Q: Which surface of the target does the binder cover?

A: A patch of strands, a neighbouring helix and nearby loops on a bacterial DUF4143 domain-containing protein. The binder is a nanobody, numbered sequentially along its chain. All structures and binding outcomes here are computed, with nothing measured in a lab.

Q: These are the sequences.

Target: MSYYRTPAGVEIDFIIETAKRRPGSDPRVVAVEVKRAERWDRAWEKALLSLSASAGVKVERMIGVYCGTRAYRFGDVQVWPVADFVKALYGGDVF

Starting nanobody: DVQLQASGGGSVQAGGSLRLSCVASQNLSGAFSMGWYRQVPGSQRERVALIFKDDPEYAGSVEGRFTISRDNAKNSIYLQMNNLKPEDSAVYYCRADYILIYWGQGTQVTVSS

Structure prediction before any mutation:
């Protein structure tokens, strides 16, 4: 996992490479933005969308994590309650 | 790693039905979403059906004819394809979005007129 900041100073909490890099290809990543709020604010998706538009990286997933109870899909951004995100972390082989 | 094994493809005449299965090597409770995509040679993969949490979504071209479902006890998702048309012919891939993205190897569906 990696910490990433865009040229405009917008920060992404996590960057996860999804596959081994091949010669001549951009790294493929999952970007995750985490917020402590119980209500999701659509403005927080800007960092994810900015990274997705960047050259030199292929963003395969954009995930928002927050302290509410409902999951949302806003276009290509998936928003997930922290409880469900933690469950996914423990249930996978990622970490 | 999560491994996905897709099966159930085959050849069928137009109007027929097929049921695709995809078995995951890990508990589906860890996946944010799961779905089926398809690809014809020379084209990009297109989304056919998706489950986000418990809510299914479908491409307009298959709505009303295809049904996606999940069986958590079997770590499996399914695509029931009814009233198949020649334009549904493609390699069908299952995909699961855990924190990382995993793809199955695909299963061929061929619909003859």
């Amino acid at each position: 996992m990696s910490y990433y900041r865009t040229p405009a100073g917008v920060e992404i909490d996590f960057i996860i490479e999804t596959a081994k890099r091949r010669p001549g290809s951009d790294p493929r990543v999952v970007a995750v933005e985490v917020k402590r709020a119980e209500r999701w604010d659509r403005a927080w998706e800007k960092a994810l969308l900015s990274l997705s538009a960047s050259a030199g990286v292929k963003v395969e997933r954009m995930i928002g994590v927050y302290c509410g109870t409902r999951a949302y899909r806003f276009g290509d951004v998936q928003v997930w309650p922290v409880a469900d995100f933690v469950k996914a972390l423990y249930g996978g082989d990622v970490f | 790693d999560v491994q996905l094994q897709a099966s159930g493809g085959g050849s069928v005449q137009a109007g027929g039905s097929l049921r695709l299965s995809c078995v995951a090597s890990q508990n589906l409770s860890g996946a944010f979403s799961m779905g089926w995509y398809r690809q014809v040679p020379g084209s990009q993969r297109e989304r056919v059906a998706l489950i986000f949490k418990d809510d299914p979504e479908y491409a307009g071209s298959v709505e009303g004819r295809f049904t996606i479902s999940r069986d958590n006890a079997k770590n499996s998702i399914y695509l029931q394809m009814n009233n198949l048309k020649p334009e549904d012919s493609a390699v069908y891939y299952c995909r699961a979005d855990y924190i990382l993205i995993y793809w199955g190897q695909g299963t061929q569906v061929t619909v003859s007129s």

Each candidate is built on the best design so far, the reference. Is the candidate with Tyr98Trp and Ile101Asp, both in CDR3, predicted to lose affinity?

A: Yes, it is predicted to lose affinity, and it has no reliable pose. In the reference, Tyr98 makes a backbone hydrogen bond with target Arg61, and Ile101 rests against target Glu60 and Arg61. An aspartate might repel Glu60, but either change could be responsible.

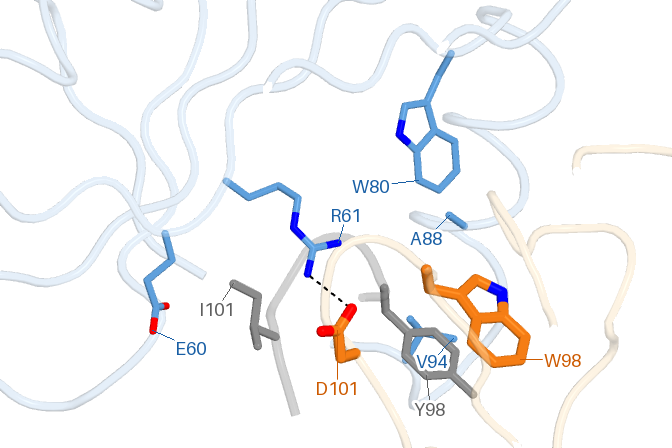
Tyr98Trp and Ile101Asp near target Glu60 and Arg61, with old side chains gray, new ones orange and target residues blue. Dashes in these pictures mark polar contacts in a single prediction; the discussion ignores those that don't recur across predictions.

Q: Do Gly30Asn and Asp97Asn make modelled binding tighter or looser?

A: Far looser in the model, with no trustworthy pose. Gly30 in CDR1 only grazes target Ala88, while Asp97 in CDR3 lies against target Arg61. Losing a negative charge beside that arginine is a plausible cause.

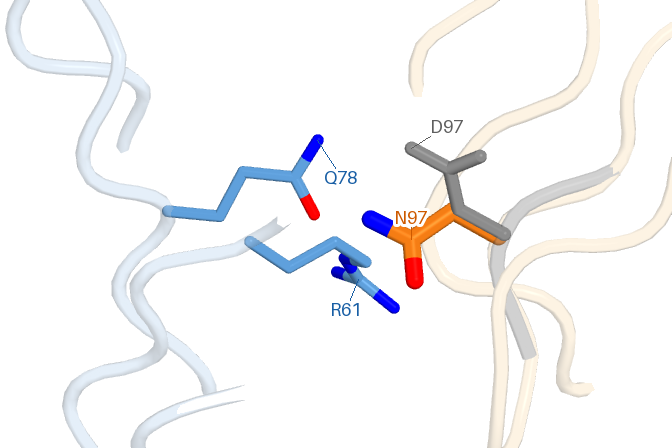
Asp97Asn, overlaid on the reference pose, with target Arg61 and Gln78.

Q: True or false: with Tyr98Asp and Ile99Phe, predicted binding falls below the reference.

A: True, predicted binding falls sharply, and the placement is uncertain. Ile99 nestles against Phe85, Ala88 and Leu89 of the target helix, where phenylalanine may be too bulky. Replacing the ring at 98 with a charge could also hurt.

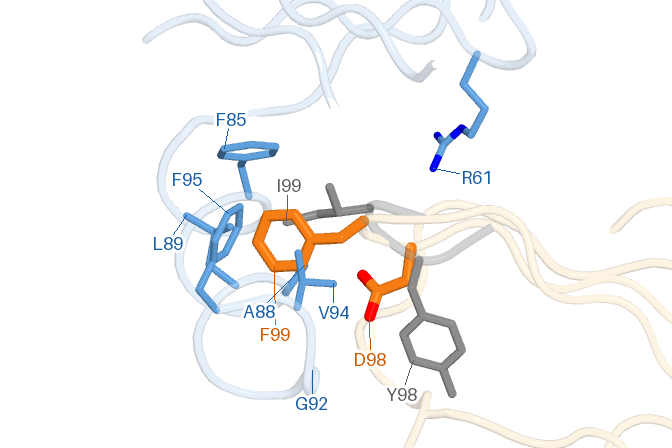
Ile99Phe and Tyr98Asp, overlaid on the reference pose, with target Arg61, Phe85, Ala88 and Leu89.

Q: Claim: Phe32Tyr with Leu50Thr gives a better predicted binder. Agree or disagree?

A: Disagree; it is predicted to bind worse, without a dependable pose. Phe32 in CDR1 meets target Trp80 and Ala88, and Leu50 in CDR2 leans on target Arg73. Both changes add a hydroxyl where nonpolar packing may be preferred.

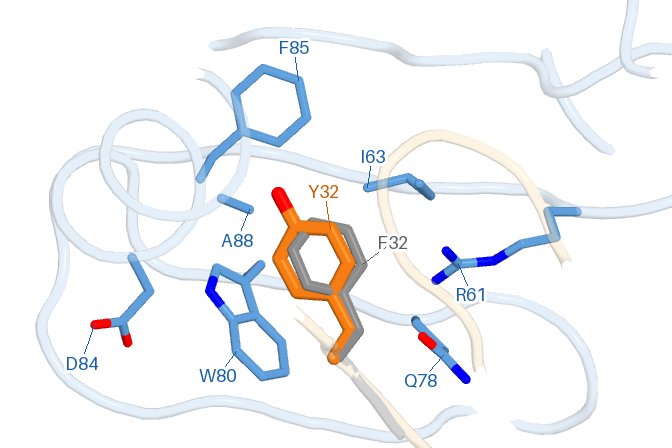
Phe32Tyr, overlaid on the reference pose, with target Trp80 and Ala88.

Q: If Phe52Ile and Tyr102Gly are the only differences, does computed binding stay the same?

A: No, computed binding decreases, and the pose is unresolved. Phe52 in CDR2 spans target Ala71, Tyr72, Arg73 and Gln78, which isoleucine may struggle to cover. Tyr102 has no lasting contact here, though glycine could loosen CDR3.

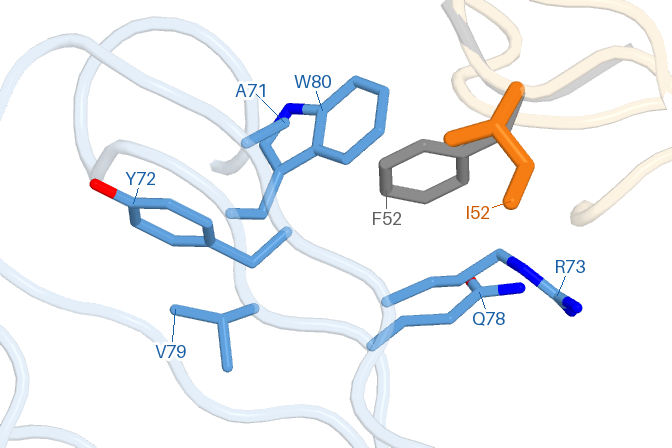
Phe52Ile, overlaid on the reference pose, with target Ala71, Tyr72, Arg73 and Gln78.

Q: By your estimate, do Lys53Arg and Arg95Asn strengthen, weaken or preserve binding?

A: They preserve it, by this estimate. Like the lysine, Arg53 in CDR2 touches target Ala71 and forms a salt bridge with target Asp84. Asn95 gives up only a faint contact with target Glu60 and Arg61.

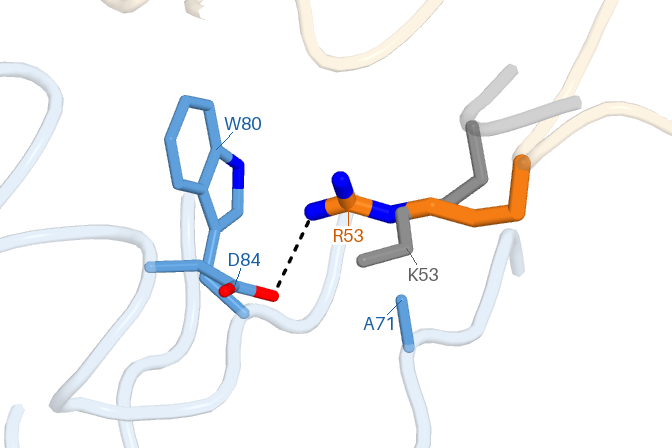
Lys53Arg with target Ala71, Trp80 and Asp84.

Q: Is the Arg95Asn and Tyr102Trp candidate expected to lose affinity?

A: No, predicted affinity is about the same. Position 95 again loses its faint contact. Trp102 reaches target Asp93, where the tyrosine has no steady partner, but the pair brings no net gain.

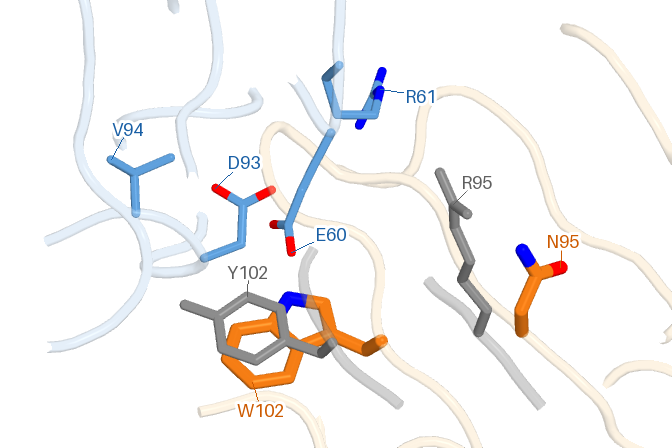
Tyr102Trp and Arg95Asn with target Glu60, Arg61 and Asp93.

Q: Is modelled binding tighter or looser with Asp97Trp and Ile101Tyr?

A: Much looser in the model, and no convincing pose emerges. Both original residues touch target Arg61. Two large rings may crowd it, and the nearby negative charge is gone again.

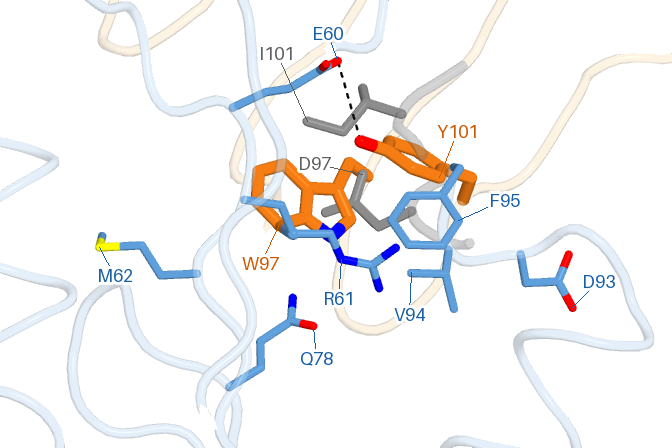
Asp97Trp and Ile101Tyr with target Glu60 and Arg61.

Q: True or false: Asp97Thr alone lowers predicted binding.

A: True, predicted binding drops steeply, leaving no reliable pose. This isolates position 97. Threonine is similar in size to aspartate but neutral, suggesting that charge matters beside target Arg61, although the reference shows packing there rather than a salt bridge.

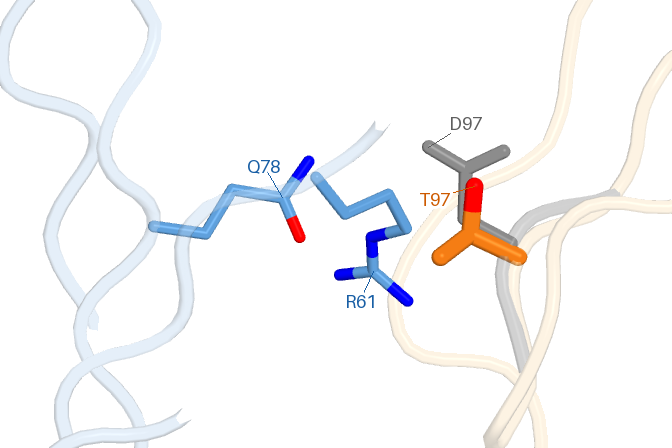
Asp97Thr, overlaid on the reference pose, with target Arg61 and Gln78.

Q: Claim: Ala31Ser with Ser33Asp improves predicted binding. Agree or disagree?

A: Disagree; predicted binding is worse and the pose doubtful. In CDR1, Ala31 has no regular partner, but Ser33 hydrogen-bonds to target Gln78. A larger, charged aspartate may disrupt that bond.

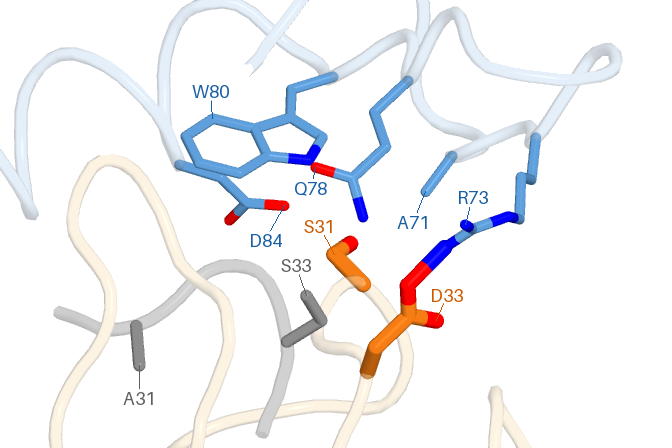
Ser33Asp and Ala31Ser with target Gln78 and Trp80.

Q: With Leu100Arg as the only difference, does computed binding hold steady?

A: No, computed binding decreases greatly, with no settled pose. Leu100 in CDR3 sits against Thr18 on a target strand, a spot that seems ill suited to a long, charged side chain.

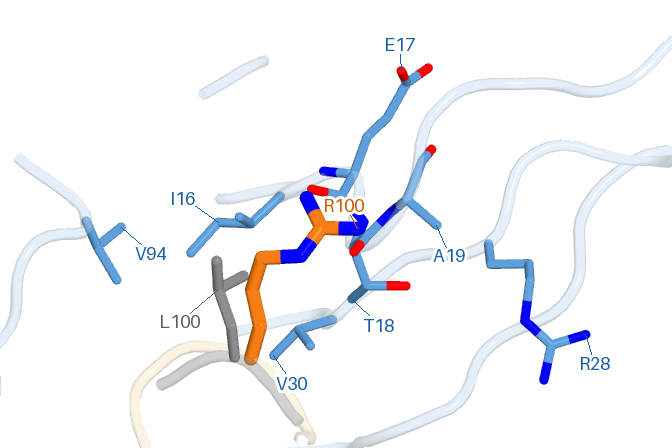
Leu100Arg, overlaid on the reference pose, with target Ile16, Thr18 and Val30.

Q: What is your estimate for Lys53Val with Leu100Ile: stronger, weaker or preserved?

A: Preserved, by this estimate. Val53 loses the salt bridge to target Asp84 and only brushes target Ala71, while Ile100 keeps target Thr18 and adds target Val94. Either the bridge matters little or the added packing offsets it.

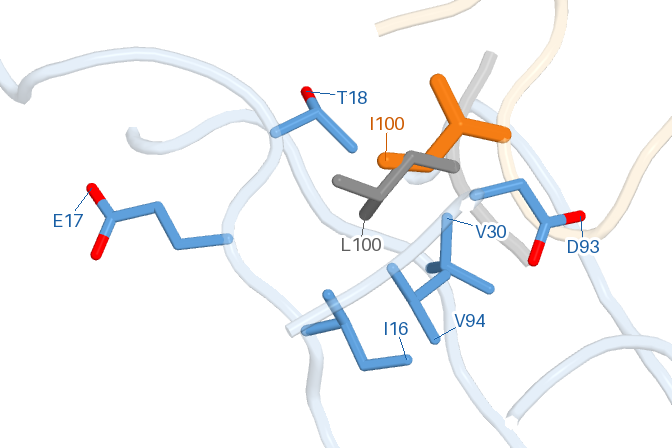
Leu100Ile with target Thr18 and Val94.

Q: Does Asp97Gln cost predicted affinity?

A: Yes, much of the predicted affinity is lost, along with any credible pose. Glutamine can hydrogen-bond but is neutral, like every replacement tried here, which supports a role for the aspartate's charge near target Arg61.

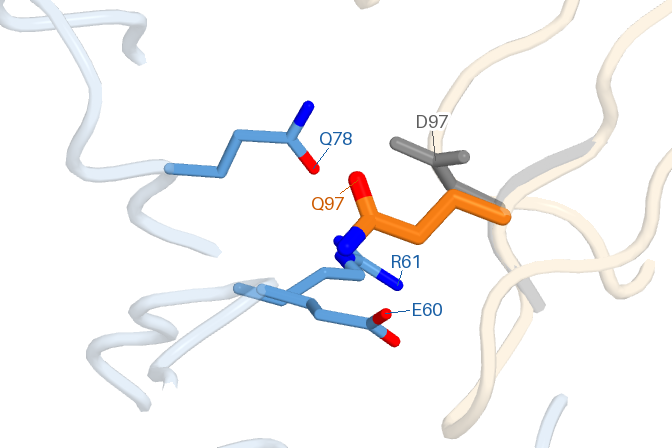
Asp97Gln, overlaid on the reference pose, with target Glu60 and Arg61.

Q: Does Ile101Pro bind more tightly or more loosely in the model?

A: Far more tightly in the model, so it becomes the reference. Proline keeps the contacts with target Glu60 and Arg61 and adds target Thr18. Binder Arg95 now hydrogen-bonds to the Glu60 backbone, though it also nears the like-charged Arg61. Proline's rigid ring may hold CDR3 in a shape that fits.

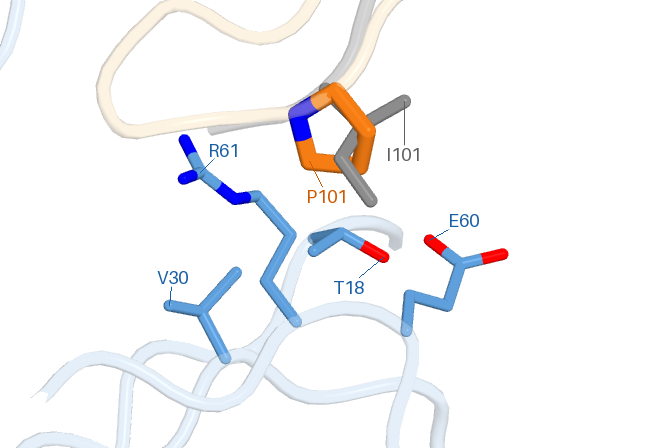
Ile101Pro with target Thr18, Glu60 and Arg61.

Q: True or false: with Phe52Leu, predicted binding no longer matches the reference.

A: True, it is predicted to bind far less well, and the pose moves. Phe52 by now covers target Ala71, Tyr72, Arg73, Gln78 and Trp80, whereas leucine keeps only the first two. This site appears to need the broad aromatic face.

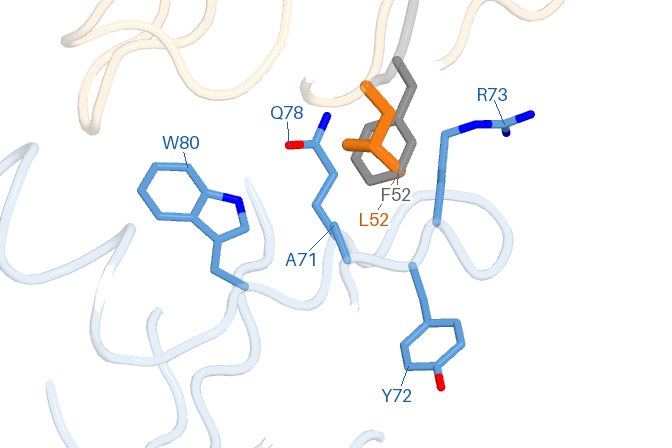
Phe52Leu with target Ala71, Tyr72, Arg73, Gln78 and Trp80.

Q: Claim: Phe32Leu with Ile99Val makes a better predicted binder. Agree or disagree?

A: Agree, predicted binding improves, and both changes carry forward. Leu32 keeps target Trp80 and Ala88 and adds Asp84. Val99 keeps the helix contacts and gains a backbone hydrogen bond with target Arg61. Binder Val2 and Tyr98 also reach target Gly92. Smaller side chains may let the loops settle closer, but neither change is isolated.

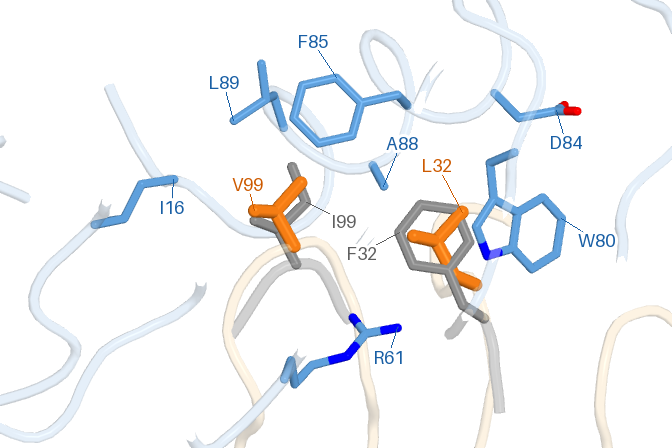
Ile99Val and Phe32Leu with target Arg61, Trp80, Phe85, Ala88 and Leu89.

Q: If only Tyr102Ser differs, does computed binding remain the same?

A: No, computed binding decreases sharply, and the nanobody adopts another pose. In this reference, Tyr102 hydrogen-bonds to the backbone of target Gly92. Serine makes no lasting contact, probably because it is too short.

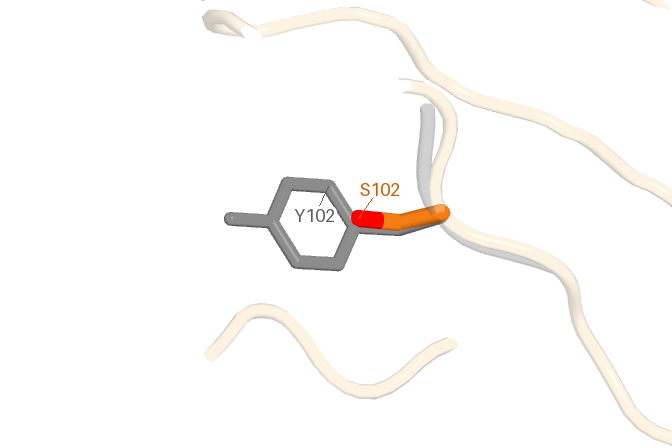
Tyr102Ser, with the old binder overlaid on the new pose and no target residue near enough to draw.

Q: Would you estimate that Leu32Ile and Glu57Ser strengthen, weaken or preserve binding?

A: They weaken it greatly, by this estimate. Ile32 keeps target Trp80 but loses Asp84 and Ala88. Ser57 in CDR2 gives up the salt bridge to target Arg73. Either loss could matter, and a regained bridge from binder Lys53 to target Asp84 does not make up for them.

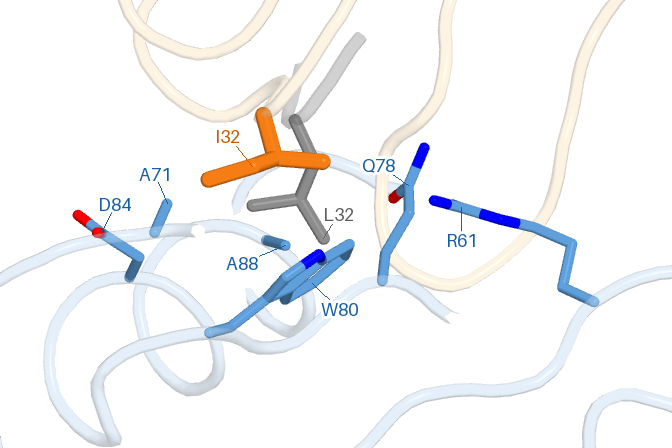
Leu32Ile with target Trp80, Asp84 and Ala88.

Q: Is the Gly30Val and Leu100Met candidate predicted to lose affinity?

A: No, it gains predicted affinity and becomes the reference. Where glycine only skims the target helix, valine presses on Lys87, Ala88 and Gly91. Met100 keeps target Ile16 and Thr18, trading target Val30 and Val94 for packing and a backbone hydrogen bond with target Asp93. Binder Val99 and Tyr102 also hydrogen-bond to Asp93, while binder Asp1 lets go. The credit cannot be split between the changes.

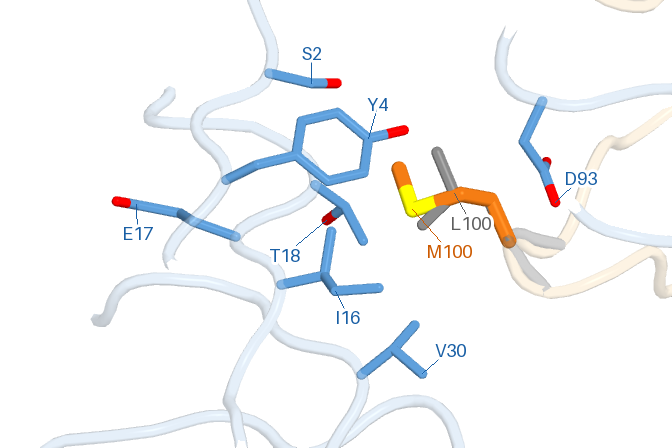
Leu100Met with target Ile16, Thr18 and Asp93.

Q: Which design is best overall?

A: That one, carrying Gly30Val, Phe32Leu, Ile99Val, Leu100Met and Ile101Pro. Its modelled interface is confident, and it is predicted to bind far better than the start.

Final nanobody: DVQLQASGGGSVQAGGSLRLSCVASQNLSVALSMGWYRQVPGSQRERVALIFKDDPEYAGSVEGRFTISRDNAKNSIYLQMNNLKPEDSAVYYCRADYVMPYWGQGTQVTVSS

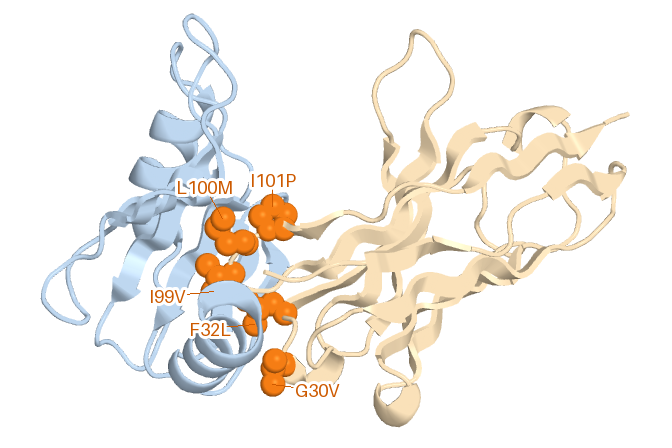
The final complex, with the target pale blue, the binder pale orange and the changed side chains as orange spheres.

Q: What does this target want from a binder?

A: The predictions favor compact nonpolar side chains against the target's helix and Trp80: binder Val30, Leu32 and Val99, though each arrives with a second change. In CDR3 they favor aspartate at 97 beside target Arg61, an uncharged, greasy residue at 100, proline at 101, and a large side chain such as tyrosine at 102. In CDR2 they favor phenylalanine at 52. Binder Ser33 and Glu57, paired with target Gln78 and Arg73, look worth keeping on less direct evidence, while positions 53 and 95 seem tolerant.

The clearest things to avoid are neutralizing 97, putting arginine at 100, and shrinking the rings at 52 or 102.